# Mutating a helical minibinder against a bacterial MpsC domain

The starting design was a 64-residue minibinder that laid its second and third helices against a mostly helical face of the target, a bacterial Na+-translocating membrane potential-generating system MpsC domain-containing protein. All structures and effects on binding described here were computed, not measured.

Target sequence: MTRKTKGQVEAEISQAVVKFELEYMGRGPSDVRTRLLQDMIVVRLQGILTPAERQLVKVEGVELIKQVRAKLLETGKSALKQSMEEITGLSAVSMHADLSTTTGERVILFVMADNVEEKFGGLRR

Starting binder sequence: DDDDEEDARALRRHQRVLRRLRRRDPPQGRIYAAVAILFQRAPPRDRRFYRNTMRIFIRQAAQQ

Backbone model:
């Protein structure tokens, strides 16, 4: 019986997010961390702002860059949700995200239809 | 060379969409204008990212 651990699933999700960023977007984050928390998958990405974006923030302000990034992420939302479903075997209900232009960090949160942490971390049986 | 030609094509299409959006939906027009600026200012290692961004945004605009 092949069984993935919570840590293995978290690593697999991080790898899928890096792959998505590289192949779909053409640029990957410098670091990705994933946690399964109850019915949520929380992904923290670092190093997502380009040098050009950091300069443009100084001239045009934070909100425009956030809008560009939000629009781009929204177009890939279905593909990311599908990846979470393929890895976990659970349906993804919703996806939420925000970007800090101060730190260059993004957080993506997936709400799953069931307790994903318990599915992979459970020693209850 | 093939990437340069693809970049030029992508940018031209993006600018046509941008001109339309500036009239119809100014907030979206500003977003598309920012992407064009980012692409033009991007160092070589980030050029693919903004080319892909432009292609994605063009495709999205065509689906309306």
């Amino acid at each position: 019986m092949t069984r993935k651990t919570k840590g293995q699933v978290e690593a697999e999700i991080s790898q899928a997010v890096v792959k998505f960023e590289l192949e779909y977007m053409g640029r990957g984050p410098s670091d990705v961390r994933t946690r399964l928390l109850q019915d949520m998958i929380v992904v923290r990405l670092q190093g997502i702002l380009t040098p050009a974006e950091r300069q443009l923030v100084k001239v045009e302000g934070v909100e425009l860059i956030k809008q560009v990034r939000a629009k781009l992420l929204e177009t890939g939302k279905s593909a990311l949700k599908q990846s979470m479903e393929e890895i976990t075997g659970l349906s993804a209900v919703s996806m939420h995200a925000d970007l800090s232009t101060t730190t260059g960090e993004r957080v993506i949160l997936f709400v799953m239809a069931d307790n994903v942490e318990e599915k992979f971390g459970g020693l209850r049986r | 060379d093939d990437d340069d030609e693809e970049d030029a094509r992508a940018l031209r299409r993006h600018q046509r969409v941008l001109r339309r959006l500036r009239r119809r939906d100014p907030p979206q027009g500003r977003i598309y204008a920012a992407v064009a600026i980012l692409f033009q200012r991007a160092p070589p290692r980030d050029r693919r990212f903004y080319r892909n961004t432009m292609r994605i945004f063009i495709r999205q605009a065509a689906q309306q």

Along binder helix 2, Ile31, Ala34, Val35 and Leu38 formed a nonpolar stripe over a target surface that included Ala52, Leu56, Leu64 and Val68, while Gln28 and Tyr32 met target Lys71. On helix 3, Phe49, Thr53, Ile56 and Phe57 gathered around target Leu72. Polar contacts flanked that cluster, with binder Asp46 and Tyr50 at one end and Gln60 at the other.

A script chose the mutations, and each round was built on the running best, initially the starting design.

## Round 1: F57R

F57R put arginine in place of a helix 3 phenylalanine that rested against target Lys71 and Leu72. The variant was predicted to bind less strongly and was dropped.

No reliable bound arrangement emerged. The ring had probably covered the leucine and the hydrocarbon stem of the lysine, whereas arginine would have brought a positive charge up to another positive charge.

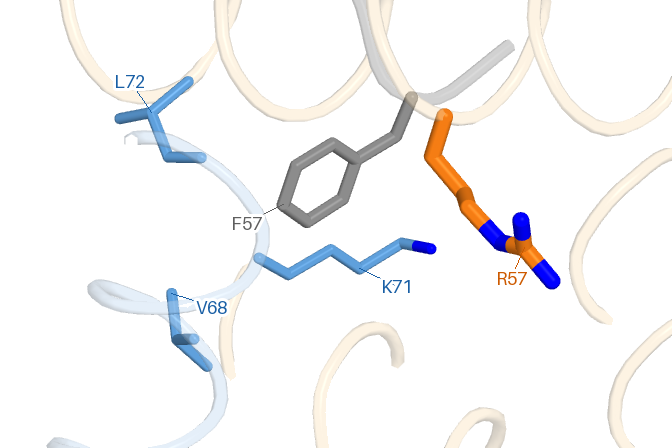
F57R laid onto the earlier design's pose, with the old side chain gray, the new one orange, and target Val68, Lys71 and Leu72 blue. Each close-up shows one of several predicted models, with close polar atoms joined by dashes; some don't hold up in repeat predictions, and the text doesn't count them.

## Round 2: T53V

T53V changed the helix 3 threonine that sat against target Leu72. As a result, predicted affinity increased, and the variant became the running best.

Val53 touched the same leucine. Valine has nearly the shape of threonine, with a methyl group where the hydroxyl was, so the likely gain came from removing a polar group from a greasy contact without adding bulk.

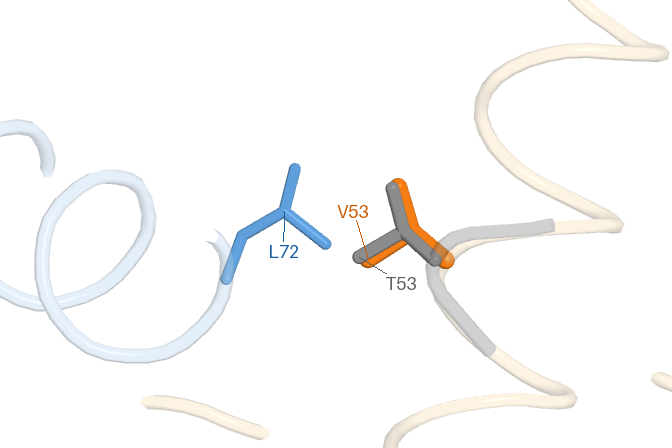
T53V beside target Leu72.

## Round 3: Q28M and F57L

Q28M removed a helix 2 hydrogen bond to target Lys71, and F57L replaced the helix 3 ring lying on target Lys71 and Leu72. Judged against the running best, the pair conferred greatly diminished predicted binding, and neither was kept.

The binder could not be placed with confidence. Both mutations disturbed the surroundings of the same lysine, but the blame could not be divided between the missing amide and the missing ring.

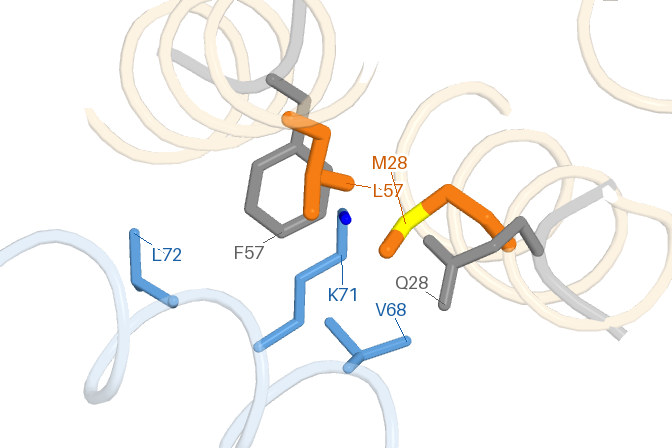
F57L and Q28M laid onto the earlier design's pose, near target Val68, Lys71 and Leu72.

## Round 4: V53Y

V53Y put a tyrosine where the helix 3 valine met target Leu72. The computed effect was strongly unfavorable for binding, so valine stayed.

There was no trustworthy pose to inspect. Position 53 lay between binder Phe49 and Phe57 on the same helical face, and there was probably no room for another ring.

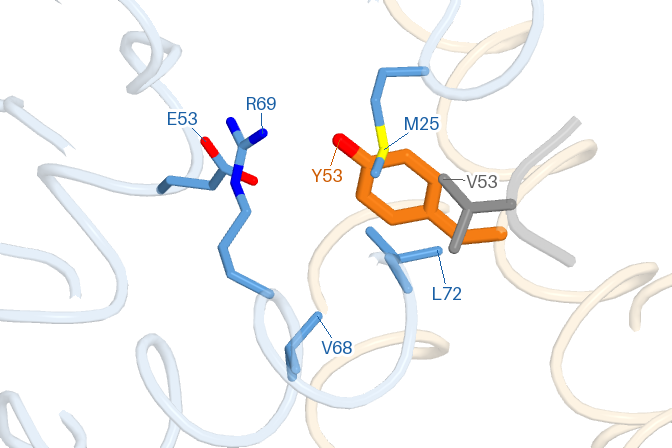
V53Y with target Met25, Glu53, Val68, Arg69 and Leu72.

## Round 5: A42Y

A42Y enlarged an alanine in the loop between binder helices 2 and 3, which only grazed target Ala52. Much of the predicted affinity was lost, and the mutation was discarded.

The bound geometry became uncertain, and the alanine's faint contact did not explain so large a loss. A bulky ring may have crowded the target or distorted the turn that positioned the helices.

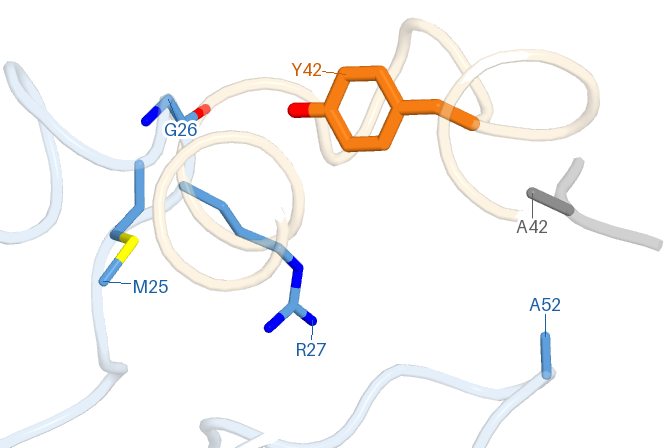
A42Y laid onto the earlier design's pose, with target Met25, Gly26, Arg27 and Ala52.

## Round 6: R41L

R41L replaced an arginine at the end of helix 2 that made only glancing contact with target Ala52 and Leu56. In the prediction it helped binding greatly, and it joined T53V in the running best.

Leu41 settled against target Gln55. Elsewhere, binder Tyr50 lost its hydrogen bond and packing with target Glu53. A compact nonpolar side chain plausibly extended the helix 2 stripe better than a long, charged one that preferred water.

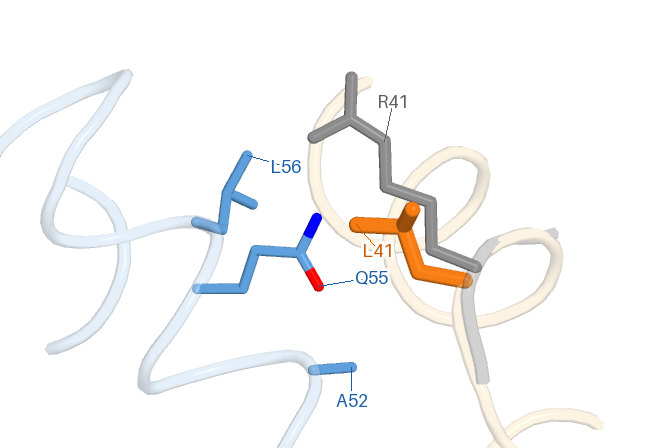
R41L with target Ala52, Gln55 and Leu56.

## Round 7: F57Q

F57Q exchanged the helix 3 ring on target Lys71 and Leu72 for a neutral amide. This variant was expected to bind far less strongly and was set aside.

It had no dependable pose. Since uncharged glutamine also did poorly, charge repulsion was unlikely to be the whole story with arginine. The loss of a broad hydrophobic surface could account for both.

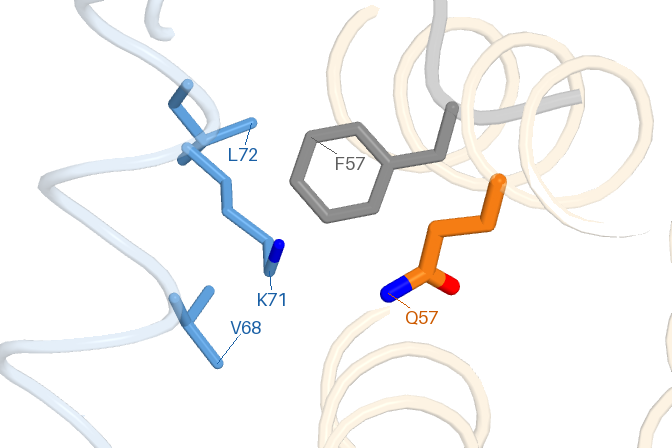
F57Q near target Val68, Lys71 and Leu72.

## Round 8: Q60S

Q60S shortened a glutamine near the end of helix 3, which in the running best leaned on target Thr75. Predicted affinity roughly held, and Gln60 was retained.

Ser60 made a hydrogen bond to target Lys71 instead. One modest contact at the rim seemed to have been traded for another of similar worth.

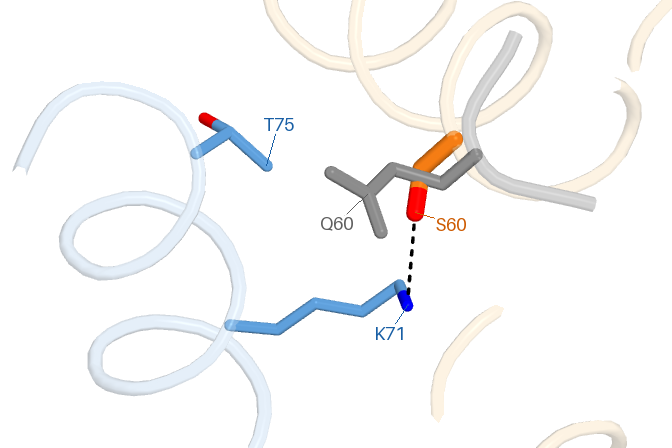
Q60S with target Lys71 and Thr75.

## Round 9: Y32E

Y32E placed an acid where a helix 2 tyrosine lay along target Lys71. Against the running best, it gave much weaker modelled binding and was not carried forward.

Glu32 hardly reached the lysine, although binder Leu38 gained contact with target Ile65 and binder Tyr50 with target Glu53. Opposite charges do not guarantee a salt bridge. The tyrosine's value probably lay in covering the lysine's hydrocarbon stem, which glutamate would do poorly.

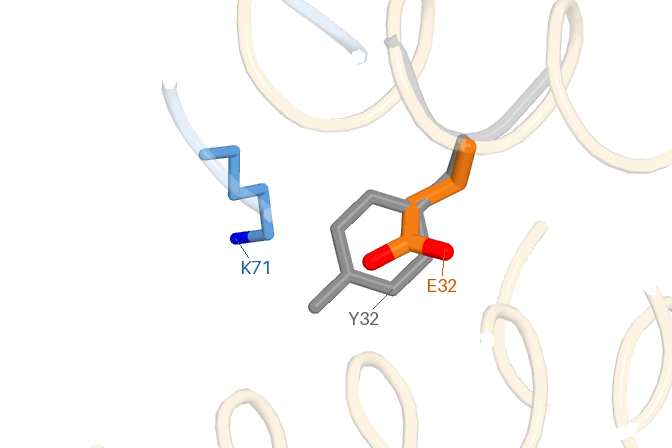
Y32E beside target Lys71.

## Round 10: L41F

L41F swapped the helix 2 leucine resting on target Gln55 for an aromatic residue. The predicted effect on binding was very unfavorable, and Leu41 remained.

Phe41 lost the glutamine contact and only brushed target Ala52. Hydrophobicity alone was apparently insufficient here, and leucine's branched shape may have fitted where a rigid, flat ring could not.

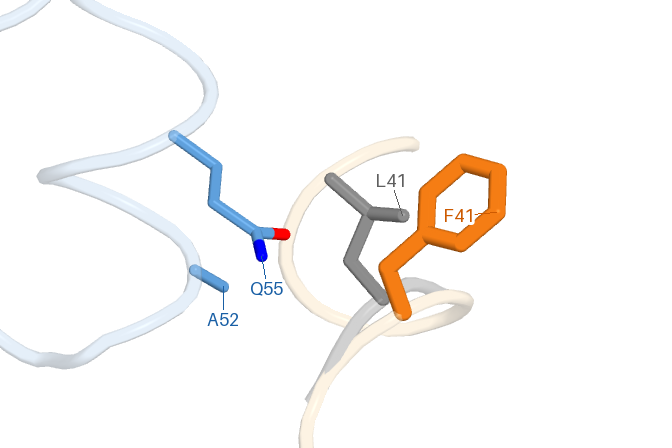
L41F with target Ala52 and Gln55.

## Round 11: Y50Q

Y50Q replaced the helix 3 tyrosine that both packed against target Thr50 and hydrogen-bonded to it. Computed affinity toward the target fell, so the tyrosine was kept.

Gln50 scarcely touched the threonine. Binder Ile56 also lost target Tyr24, while binder Leu38 and Phe57 picked up target Ile65 and Val68, respectively. Those additions apparently did not make up for the packing surface of the ring.

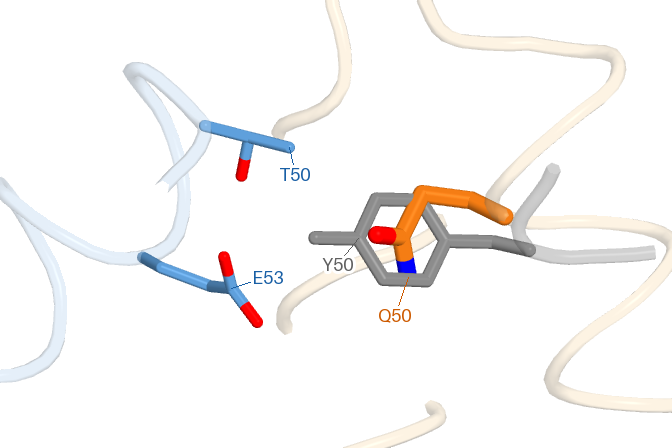
Y50Q with target Thr50 and Glu53.

## Round 12: R30A and D46N

R30A trimmed a helix 2 arginine that skimmed target Leu64. D46N neutralized the helix 3 aspartate that formed a salt bridge with target Arg27 and touched target Thr50. Together they badly hurt predicted binding, and both were dropped.

No convincing complex resulted. Loss of the salt bridge was the obvious suspect, since asparagine keeps aspartate's size without its charge, but a contribution from R30A could not be excluded.

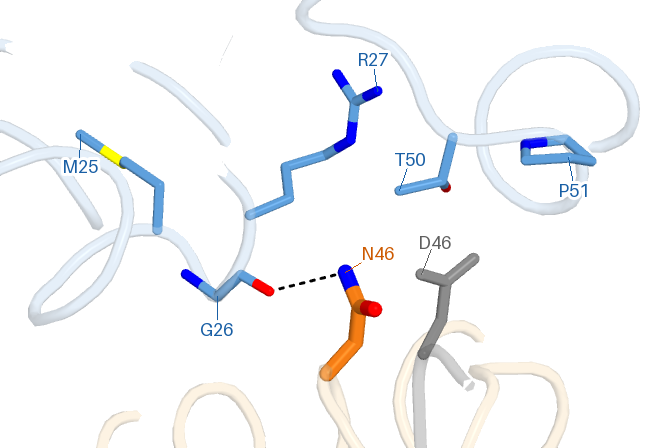
D46N with target Met25, Gly26, Arg27, Thr50 and Pro51.

## Round 13: Y50L and V53H

Both mutations fell on helix 3: Y50L replaced the tyrosine hydrogen-bonded to target Thr50, and V53H the valine against target Leu72. The double variant was predicted to bind far more weakly, leaving the running best unchanged.

Its placement was too uncertain for contacts to be read. A larger, polar histidine might have crowded position 53, as tyrosine seemed to, although losing the ring at position 50 could also have mattered.

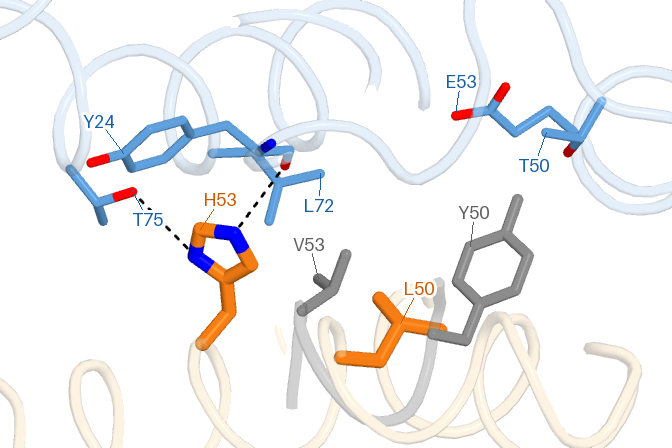
V53H and Y50L with target Tyr24, Thr50, Glu53, Leu72 and Thr75.

## Round 14: L38M

L38M altered the helix 2 leucine seated among target Ala52, Glu53 and Leu56. Modelled affinity decreased sharply as a result, and leucine stayed.

Met38 kept those neighbors and also reached target Ile65 and Val68, so the contacts did not explain the loss. Ordering a flexible methionine may have been costly, or its length may have upset the seating of the helix. Touching more of the target did not necessarily mean fitting it better.

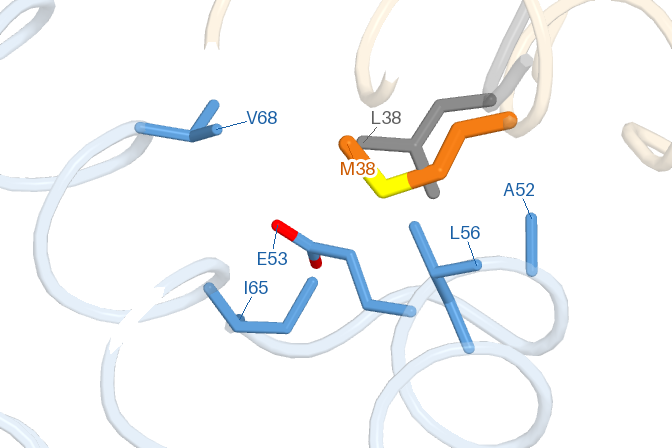
L38M among target Ala52, Glu53, Leu56, Ile65 and Val68.

## Round 15: I56Q

I56Q introduced a polar side chain where a helix 3 isoleucine contacted target Tyr24, Leu72 and Thr75. Compared with the running best, it conferred much poorer predicted binding and was rejected.

The variant lacked a well-defined position on the target. Burying an amide against this largely nonpolar patch would probably have stripped away its water without supplying enough hydrogen bonds in return.

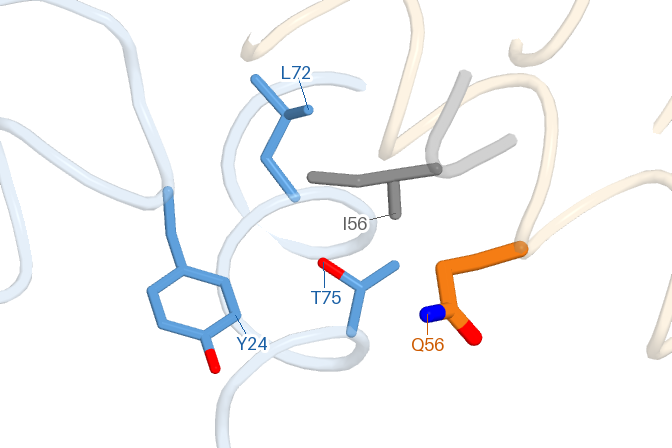
I56Q with target Tyr24, Leu72 and Thr75.

## Round 16: D46Y

D46Y replaced the helix 3 aspartate that paired with target Arg27 and rested on target Thr50. Its computed effect was highly unfavorable for binding, and Asp46 was kept.

Tyr46 lay against target Arg27, Thr50 and Pro51, but the salt bridge was gone. This single mutation supported the idea that the charge pair mattered, although the added bulk could have contributed too.

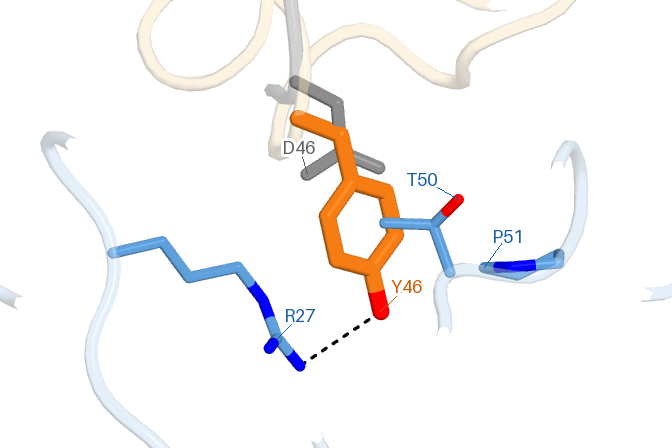
D46Y with target Arg27, Thr50 and Pro51.

## Round 17: R13E and Y50F

R13E reversed a charge on helix 1, at a position with no consistent target contact. Y50F removed the hydroxyl from the helix 3 tyrosine that touched and hydrogen-bonded to target Thr50. Predicted affinity was gained, and both mutations entered the running best.

Phe50 gave up the hydrogen bond and nestled against target Thr50, Ala52 and Glu53, while binder Leu38 added target Ile65. Glu13 still had no regular partner on the target. The ring may have seated better without its hydroxyl, but R13E could have helped by easing repulsion within the arginine-rich binder. Neither was tried alone.

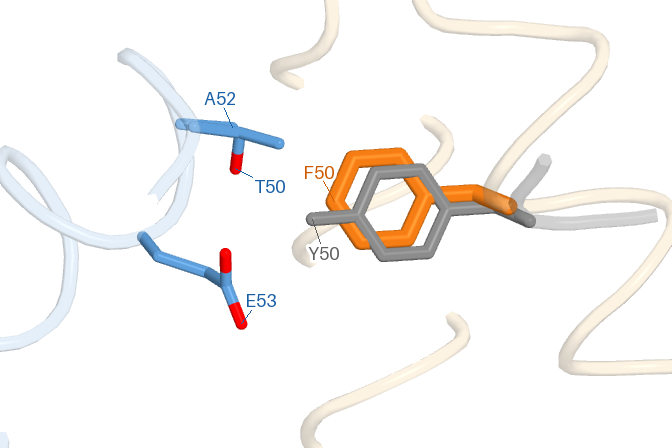
Y50F with target Thr50, Ala52 and Glu53.

## Round 18: I56G

I56G removed the helix 3 side chain that covered target Tyr24, Leu72 and Thr75. It hurt modelled binding severely and was not adopted.

Gly56 kept only a trace of contact with target Thr75, which binder Phe57 now also touched. As with glutamine, lost hydrophobic packing was the likely cause, and glycine may have loosened the helix as well.

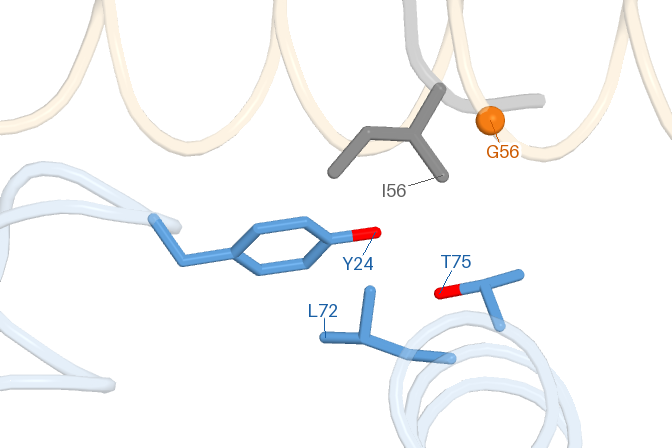
I56G with target Tyr24, Leu72 and Thr75.

## Round 19: Q60T

Q60T put a short, branched residue in place of the helix 3 glutamine lying against target Thr75. The variant was predicted to bind about as strongly, and the running best stood.

Thr60 made only marginal contact with target Lys71 and Thr75. Together with the serine result, this suggested that the glutamine's packing contributed little.

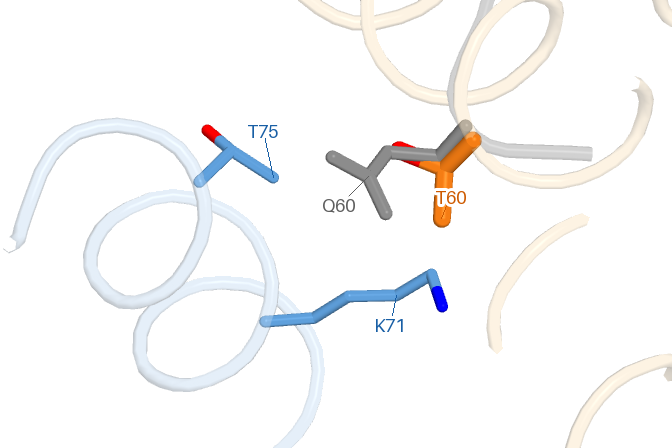
Q60T with target Lys71 and Thr75.

## The overall best design

The best design came from round 17 and carried R13E, R41L, Y50F and T53V. It was predicted to bind far better than the starting design, with a confidently modelled interface.

Final binder sequence: DDDDEEDARALREHQRVLRRLRRRDPPQGRIYAAVAILFQLAPPRDRRFFRNVMRIFIRQAAQQ

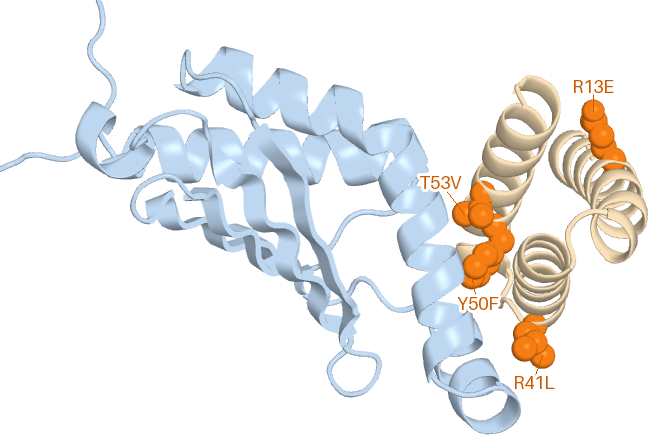
The whole final complex, with the target pale blue, the binder pale orange, and the side chains that differ from the start as orange spheres.

## What this target wants from a binder

The predictions favored a closely fitted hydrophobic cluster around target Leu72, with a small nonpolar valine at binder position 53, isoleucine at 56 and phenylalanine at 57. On helix 2 they favored leucines at 38 and 41, facing the target stretch from Ala52 to Leu56, and tyrosine over glutamate at 32, beside target Lys71. Binder Ile31, Ala34, Val35 and Phe49 also lined the interface but were never varied, and Gln28, which kept its hydrogen bond to target Lys71, was changed only as part of a pair.

At the start of helix 3, the predictions favored an aspartate at 46 opposite target Arg27 and an aromatic ring at 50, where the hydroxyl appeared dispensable. At the other end, position 60 tolerated small polar residues.

They disfavored polar replacements at binder positions 32, 50, 56 and 57, glycine at 56, and bulky rings at 41, 42, 46 and 53. Even methionine for leucine at 38 was costly, so the best predicted binding came from side chains that matched the shape of each patch as well as its chemistry.